Mutating a minibinder against NADH-quinone oxidoreductase subunit C

The target was NADH-quinone oxidoreductase subunit C from a Desulfobacterales bacterium.

Target sequence: MTFIEETLEGLDISIEYPDCDLTGIVAQAEVSAEQIRPLCRTLFYAGLFLESVSAVDRIADGIMEAVYLFNHYEQNARLKIMMKTGRDTPQFPTIGDIYPGAVWHEREAGEFFGIDFEGSKDKRNLLLPVETTFHPLRKDFKRPEQAGKYSNV

Starting binder sequence: GHYHHHRILKVWFPKSDPVEDAKDRVELLLEVLLENGIITEERIEKLLRNMVVGDDSGDTRYIEIDLSHLPVR

Here is the predicted structure of the unmutated complex.
């Protein structure tokens, strides 16, 4: 039994163990909002670090999907965790109090996709100005003017 | 303190989306950052030339963008 299989053993989630030849992801699972925080505590105590928090705008399905990557410095343990919610006002629980490194990723995903990370103590935009009201990685985002590549009027 | 504050953004998209549409979305994001004075044209050209498309074992792919040199608020 691999390290990641042992770490995830007995959790009440449906875990897939894909062939990692192309991606390095050795396990993946979709979880609910109620499951993400207990899962993150388990992963933290098992020694996994948070690699990234990002999202997929599945506009055709009306879904916003959060994507979490976890890894381990010494074990073959790259883990993909996904959560889904409705895309109009998407919310996910913060994990920033479990993984402090998540705070900047959550701010970034929040500004780019319009995701609310519920319970976060720092929801400021990471890169864009504070006045920004649009979310440029949403699939239906359009700039007010399109003058051409790398320019805006 | 924290594990790596890497600023490599993964822009995920479904495998059903053409890769070129995903690249266009990345370009649009970079244009927004340029327009707000956050990134330079030289940096955009470098990022676009060096875009790497990754795959996962699921139904998604991603484009990696290294934003580590950008100022944060």

All structures and changes in binding described here were predicted by computer, and none was measured experimentally.

Step 1. H2F/L28Y/L34V/R73K was predicted to weaken binding greatly relative to the starting binder, which remained the reference. Binder R73 had lain against target L126, L128 and P129 amid a network of hydrogen bonds. The shorter lysine kept only the bonds to the target's L127 and L128 backbone, suggesting that arginine's broad guanidinium group fitted this loop better. Binder F2 newly reached target L126 and L127, while binder Y28 kept leucine's partners and position 34 stayed outside the interface.

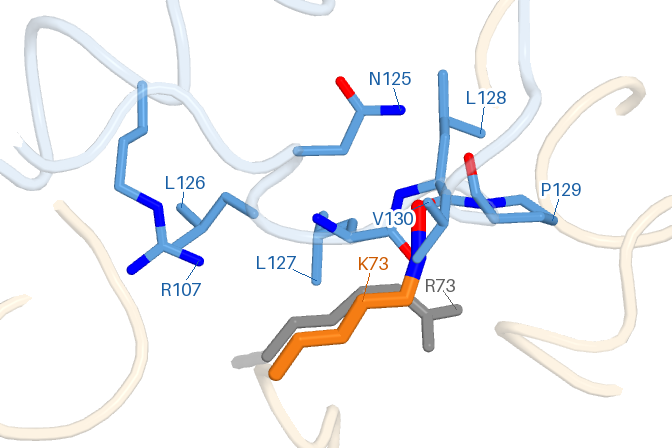
R73K beside target R107 and L126 to P129, with the old side chain gray, the new one orange and target residues blue. Each close-up shows one of several predicted models, with close polar atoms joined by dashes; the discussion ignores those that don't recur across predictions.

Step 2. With L9I/V11L/I38Y/S57H, predicted binding was much weaker. Binder S57 had hydrogen-bonded to target Q28, whereas histidine rested against target L22 and T23. Binder position 38 switched from target L128 to P129. On the binder's first strand, I9 and L11 kept their partners and L11 added target F113, but neighboring binder W12 lost target V67 and L69. Even conservative mutations may have shifted the strand.

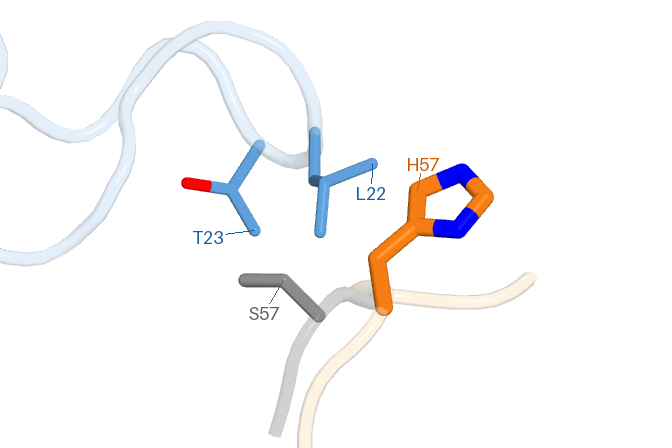
S57H near target L22 and T23, with the old binder laid onto the new pose.

Step 3. L29N/E35K was predicted to weaken binding. In the binder's helix, N29 still met target F112, P136 and L137, but a polar amide probably suited that nonpolar patch less than leucine had. Reversing the charge at binder position 35 also removed a salt bridge to target R143.

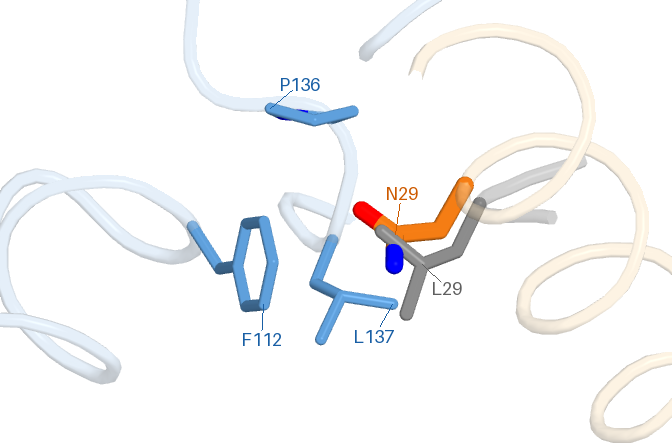
L29N against target F112, P136 and L137.

Step 4. R7A/F13Q/R25M/D56N gave much weaker predicted binding. The variant could not be placed reliably on the target, so its contacts were unknown. In the reference, binder R25 had hydrogen-bonded to the target's L137 backbone, and binder D56 had formed a salt bridge with target K80. Neither replacement side chain could supply the same interaction.

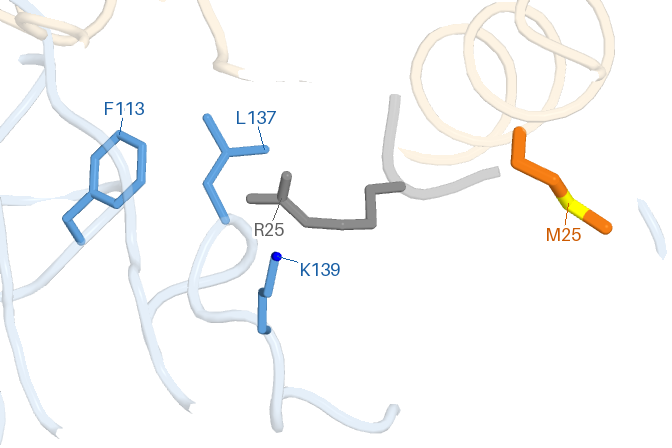
R25M near target F113, L137 and K139, with the variant laid onto the reference pose.

Step 5. For R7H/K10L/L28F/D56M, predicted binding was far weaker. Binder M56 touched target I25 in place of the salt bridge to K80, and binder F28 kept target F141 but lost R143, which also ceased pairing with binder E35. Binder position 10 left the interface. The lost charge pairs may have outweighed a new hydrogen bond between binder H7 and target E108.

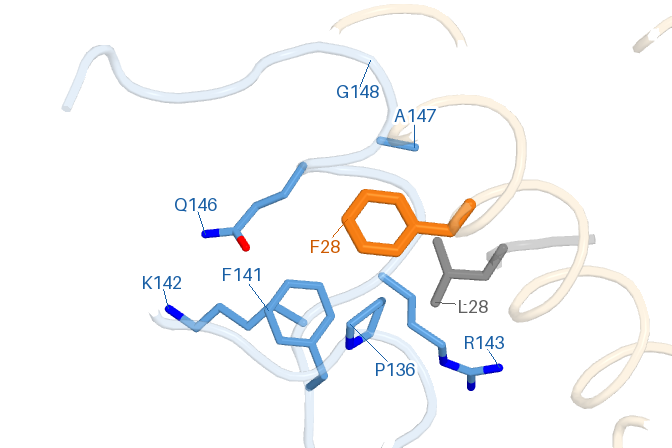
L28F beside target P136, F141, K142 and R143.

Step 6. H4M/R7L/L28Y/V72F was predicted to weaken binding sharply. Binder M4 gained target W104 and binder F72 added target L127, while binder position 7 still only grazed the surface. However, binder Y28 lost target F141, and binder S57 lost its hydrogen bond to target Q28. Extra nonpolar contact near the binder's ends apparently did not compensate.

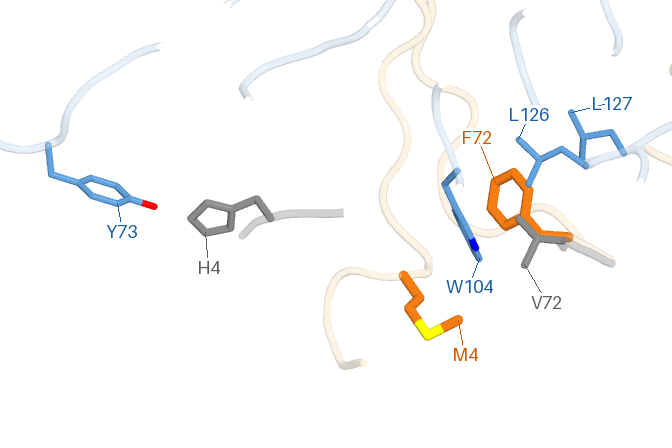
V72F and H4M around target W104, L126 and L127.

Step 7. R7A/D17L/S57H/L67A made predicted binding much weaker. Binder L17 still touched target K139 but could not replace aspartate's salt bridge. Binder H57 again lacked the hydrogen bond to target Q28, and the alanines gave up fringe contacts. Losing polar pairings in these loops plausibly contributed.

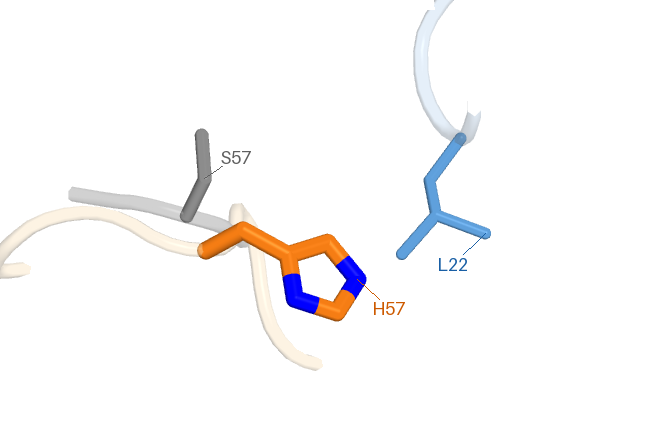
S57H next to target L22, with the old binder laid onto the new pose.

Step 8. After V32W/D56S, predicted binding was far weaker. Binder W32 kept target F134 but exchanged F141 for P144, and nearby binder L33 and N36 lost target L128 and P129, respectively. The indole may have been too bulky for this face of the helix. Binder S56 also gave up the salt bridge to target K80.

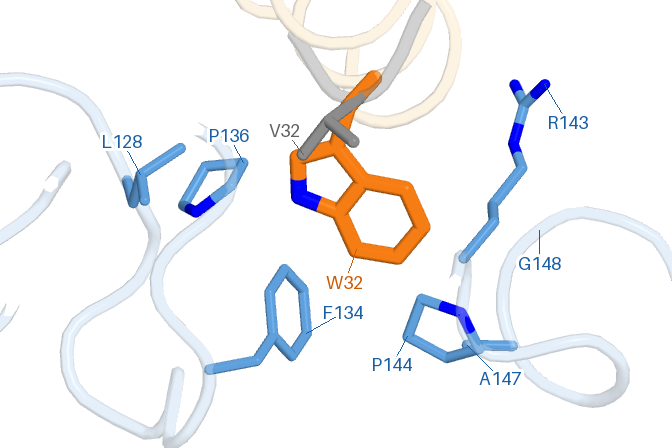
V32W among target L128, F134, P136 and P144.

Step 9. R25Q/V32N/D55S/R73M was predicted to weaken binding greatly. Binder M73 only brushed the target loop that arginine had held through hydrogen bonds, and polar binder N32 lost target F141. Either loss could have mattered. Binder Q25 found alternative hydrogen bonds to the target's P136 and R138 backbone, while binder position 55 had little contact to lose.

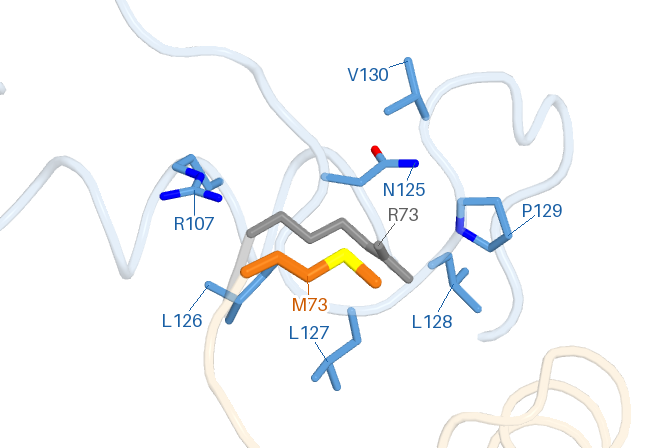
R73M beside target R107 and N125 to V130.

Step 10. With L29I/T60V, predicted binding was much weaker. Binder I29 retained target F112 and L137 but lost P136, so shape may have mattered here as well as hydrophobicity. On the binder's third strand, V60 resembled threonine in size but lacked its hydroxyl, and the hydrogen bond to target K80 disappeared.

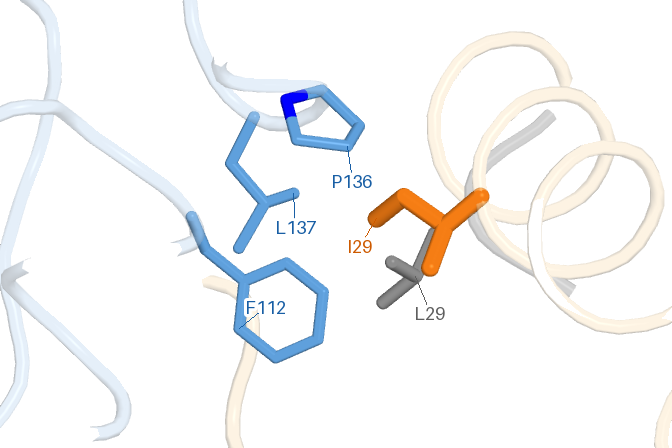
L29I against target F112, P136 and L137.

Step 11. W12Y/N36F was predicted to strengthen binding, and this variant became the reference. Binder N36 had touched only target P129, whereas phenylalanine spanned target L128, P129 and F134, a nonpolar surface likely to favor an aromatic ring. Binder Y12 kept target V56 and V67 and traded L69 for S54. Elsewhere, binder E35 exchanged its salt bridge to target R143 for contact with Y150, and binder L33 and I38 lost target L128. Neither mutation was tested alone, so the gain belonged to the pair.

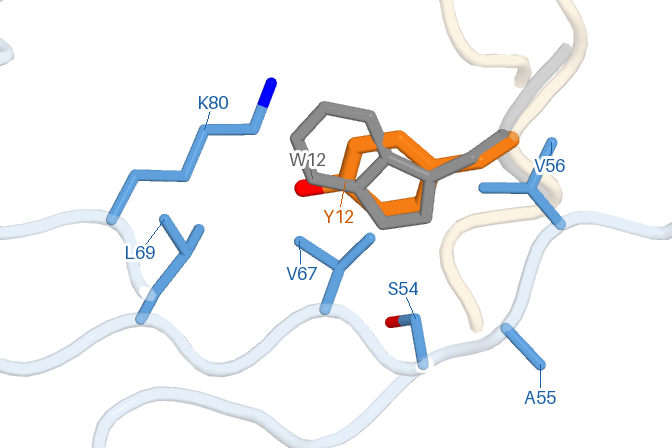
W12Y near target S54, V56, V67 and L69.

Step 12. Y3H/R25K left predicted binding about the same and was not carried forward. Binder K25 hydrogen-bonded to the target backbone at R138 and F141 instead of L137, apparently an even trade. Binder position 3 made no lasting contact with either side chain.

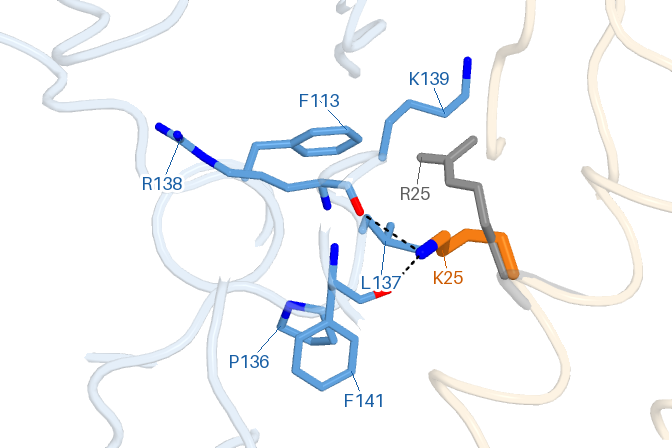
R25K beside target L137, R138, K139 and F141.

Step 13. With H5Y/D17E/R25K/S68N, predicted binding was stronger, and all four mutations joined the reference. Binder H5 had lacked a stable partner in the previous reference. Tyrosine nestled among target W104, H105, E108, L126 and L127 and hydrogen-bonded to E108, while nearby binder R7 gained hydrogen bonds to target H105 and the V53 backbone. Binder E17 preserved the salt bridge to target K139, binder K25 repeated its backbone bonds from step 12, and binder N68 stayed off the target. The region around binder Y5 was the likeliest source of the gain, although no variant isolated it.

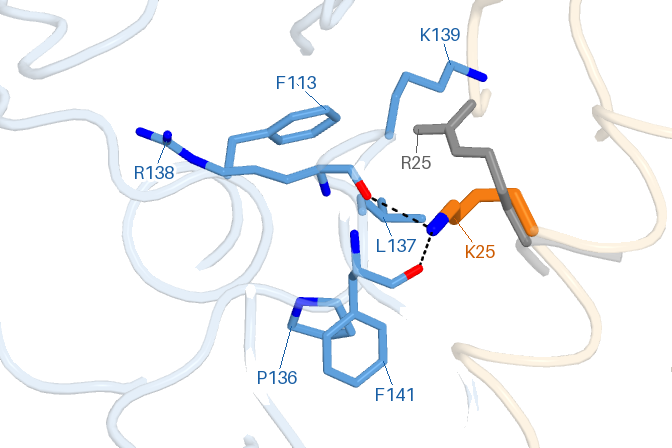
R25K with target F113, P136 to K139, and F141.

Step 14. L9W/R73Y was predicted to weaken binding and was set aside. Binder W9 met target E108 and F112 just as leucine had. Binder Y73 kept the hydrogen bonds made by its own backbone but lost those from arginine's side chain to the target's L127 and L128 backbone. That loss, and a broken salt bridge between binder D24 and target R143, may have explained the decline.

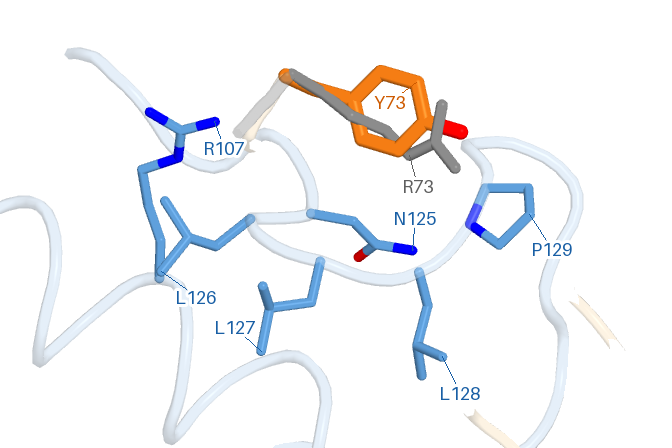
R73Y beside target R107 and N125 to P129.

Step 15. R7S/V32K gave far weaker predicted binding. Binder R7 had hydrogen-bonded to target V53, S54 and H105 and formed a salt bridge with E108. Serine kept none of this, and binder Y5 lost target W104, H105 and L127, suggesting that arginine had helped seat the tyrosine. Binder K32 brought a charge against target F134 and F141 and lost Y150.

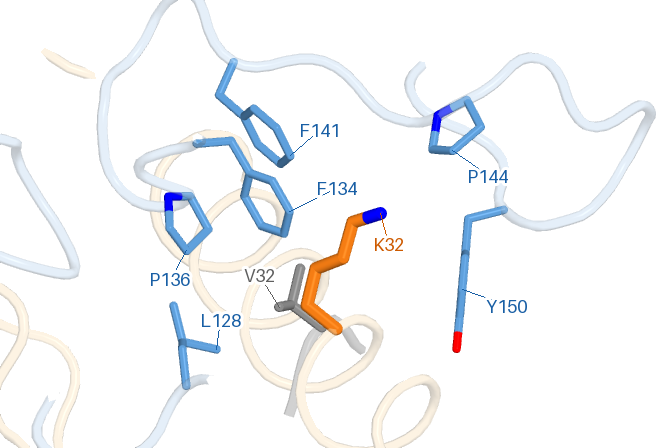
V32K among target F134, F141 and Y150.

Step 16. Y5L/R7A/Y12A/D24Y was predicted to weaken binding greatly. Binder L5 retained only target W104, binder A7 lost arginine's polar network, and binder A12 merely skimmed the target strand at S54 to V56. Binder Y24 gave up the salt bridge to target R143. With several regions stripped together, their separate costs could not be judged.

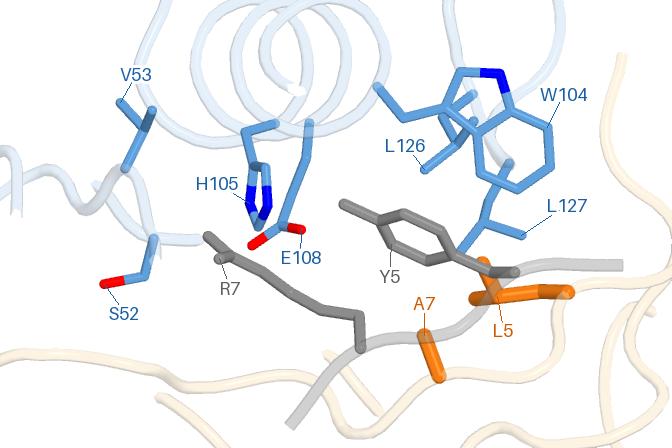
Y5L and R7A near target V53, W104, H105, E108, L126 and L127.

The best design was the reference from step 13, carrying H5Y/W12Y/D17E/R25K/N36F/S68N. Its predicted binding was much stronger than the starting binder's, and its interface was modelled with confidence.

Final binder sequence: GHYHYHRILKVYFPKSEPVEDAKDKVELLLEVLLEFGIITEERIEKLLRNMVVGDDSGDTRYIEIDLNHLPVR

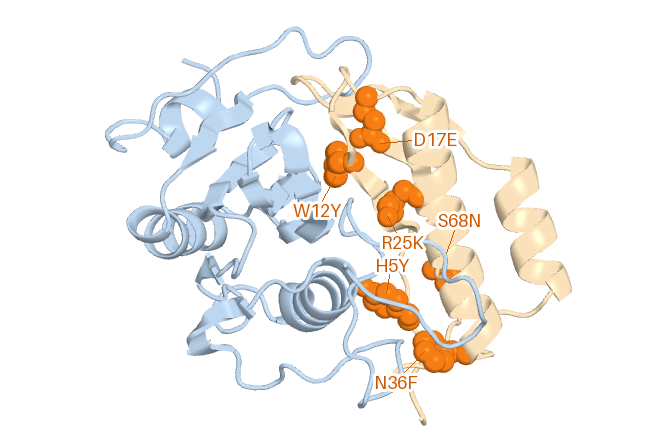
The final complex, with the target pale blue, the binder pale orange and side chains that differ from the start as orange spheres.

Overall, the predictions favored a binder helix with well-fitted nonpolar side chains: L28 against target F141, L29 against target F112, P136 and L137, compact V32 against target F134 and F141, and aromatic F36 over target L128, P129 and F134. On the binder's first strand, L9, V11 and Y12 extended this surface to target V56 and V67. Around target W104, H105 and E108, the favored arrangement was a hydrogen-bonding aromatic at binder position 5 with arginine at 7.

The predictions also favored hydrogen-bond donors facing the target's loop backbone, with arginine at binder position 73 and either lysine or arginine at 25. Small, polar binder S57 met target Q28. Acidic binder residues matched the target's positive charges: E17 with target K139, D24 and E31 with target R143, D56 with target K80, and D59 with target R58.

Disfavored variants put polar side chains at binder position 29 or 32, isoleucine at 29, tryptophan at 32, aromatics at 28 or histidine at 57, or replaced R7, D56 or R73. Because mutations always came in groups, each of these preferences remained an inference about predicted binding.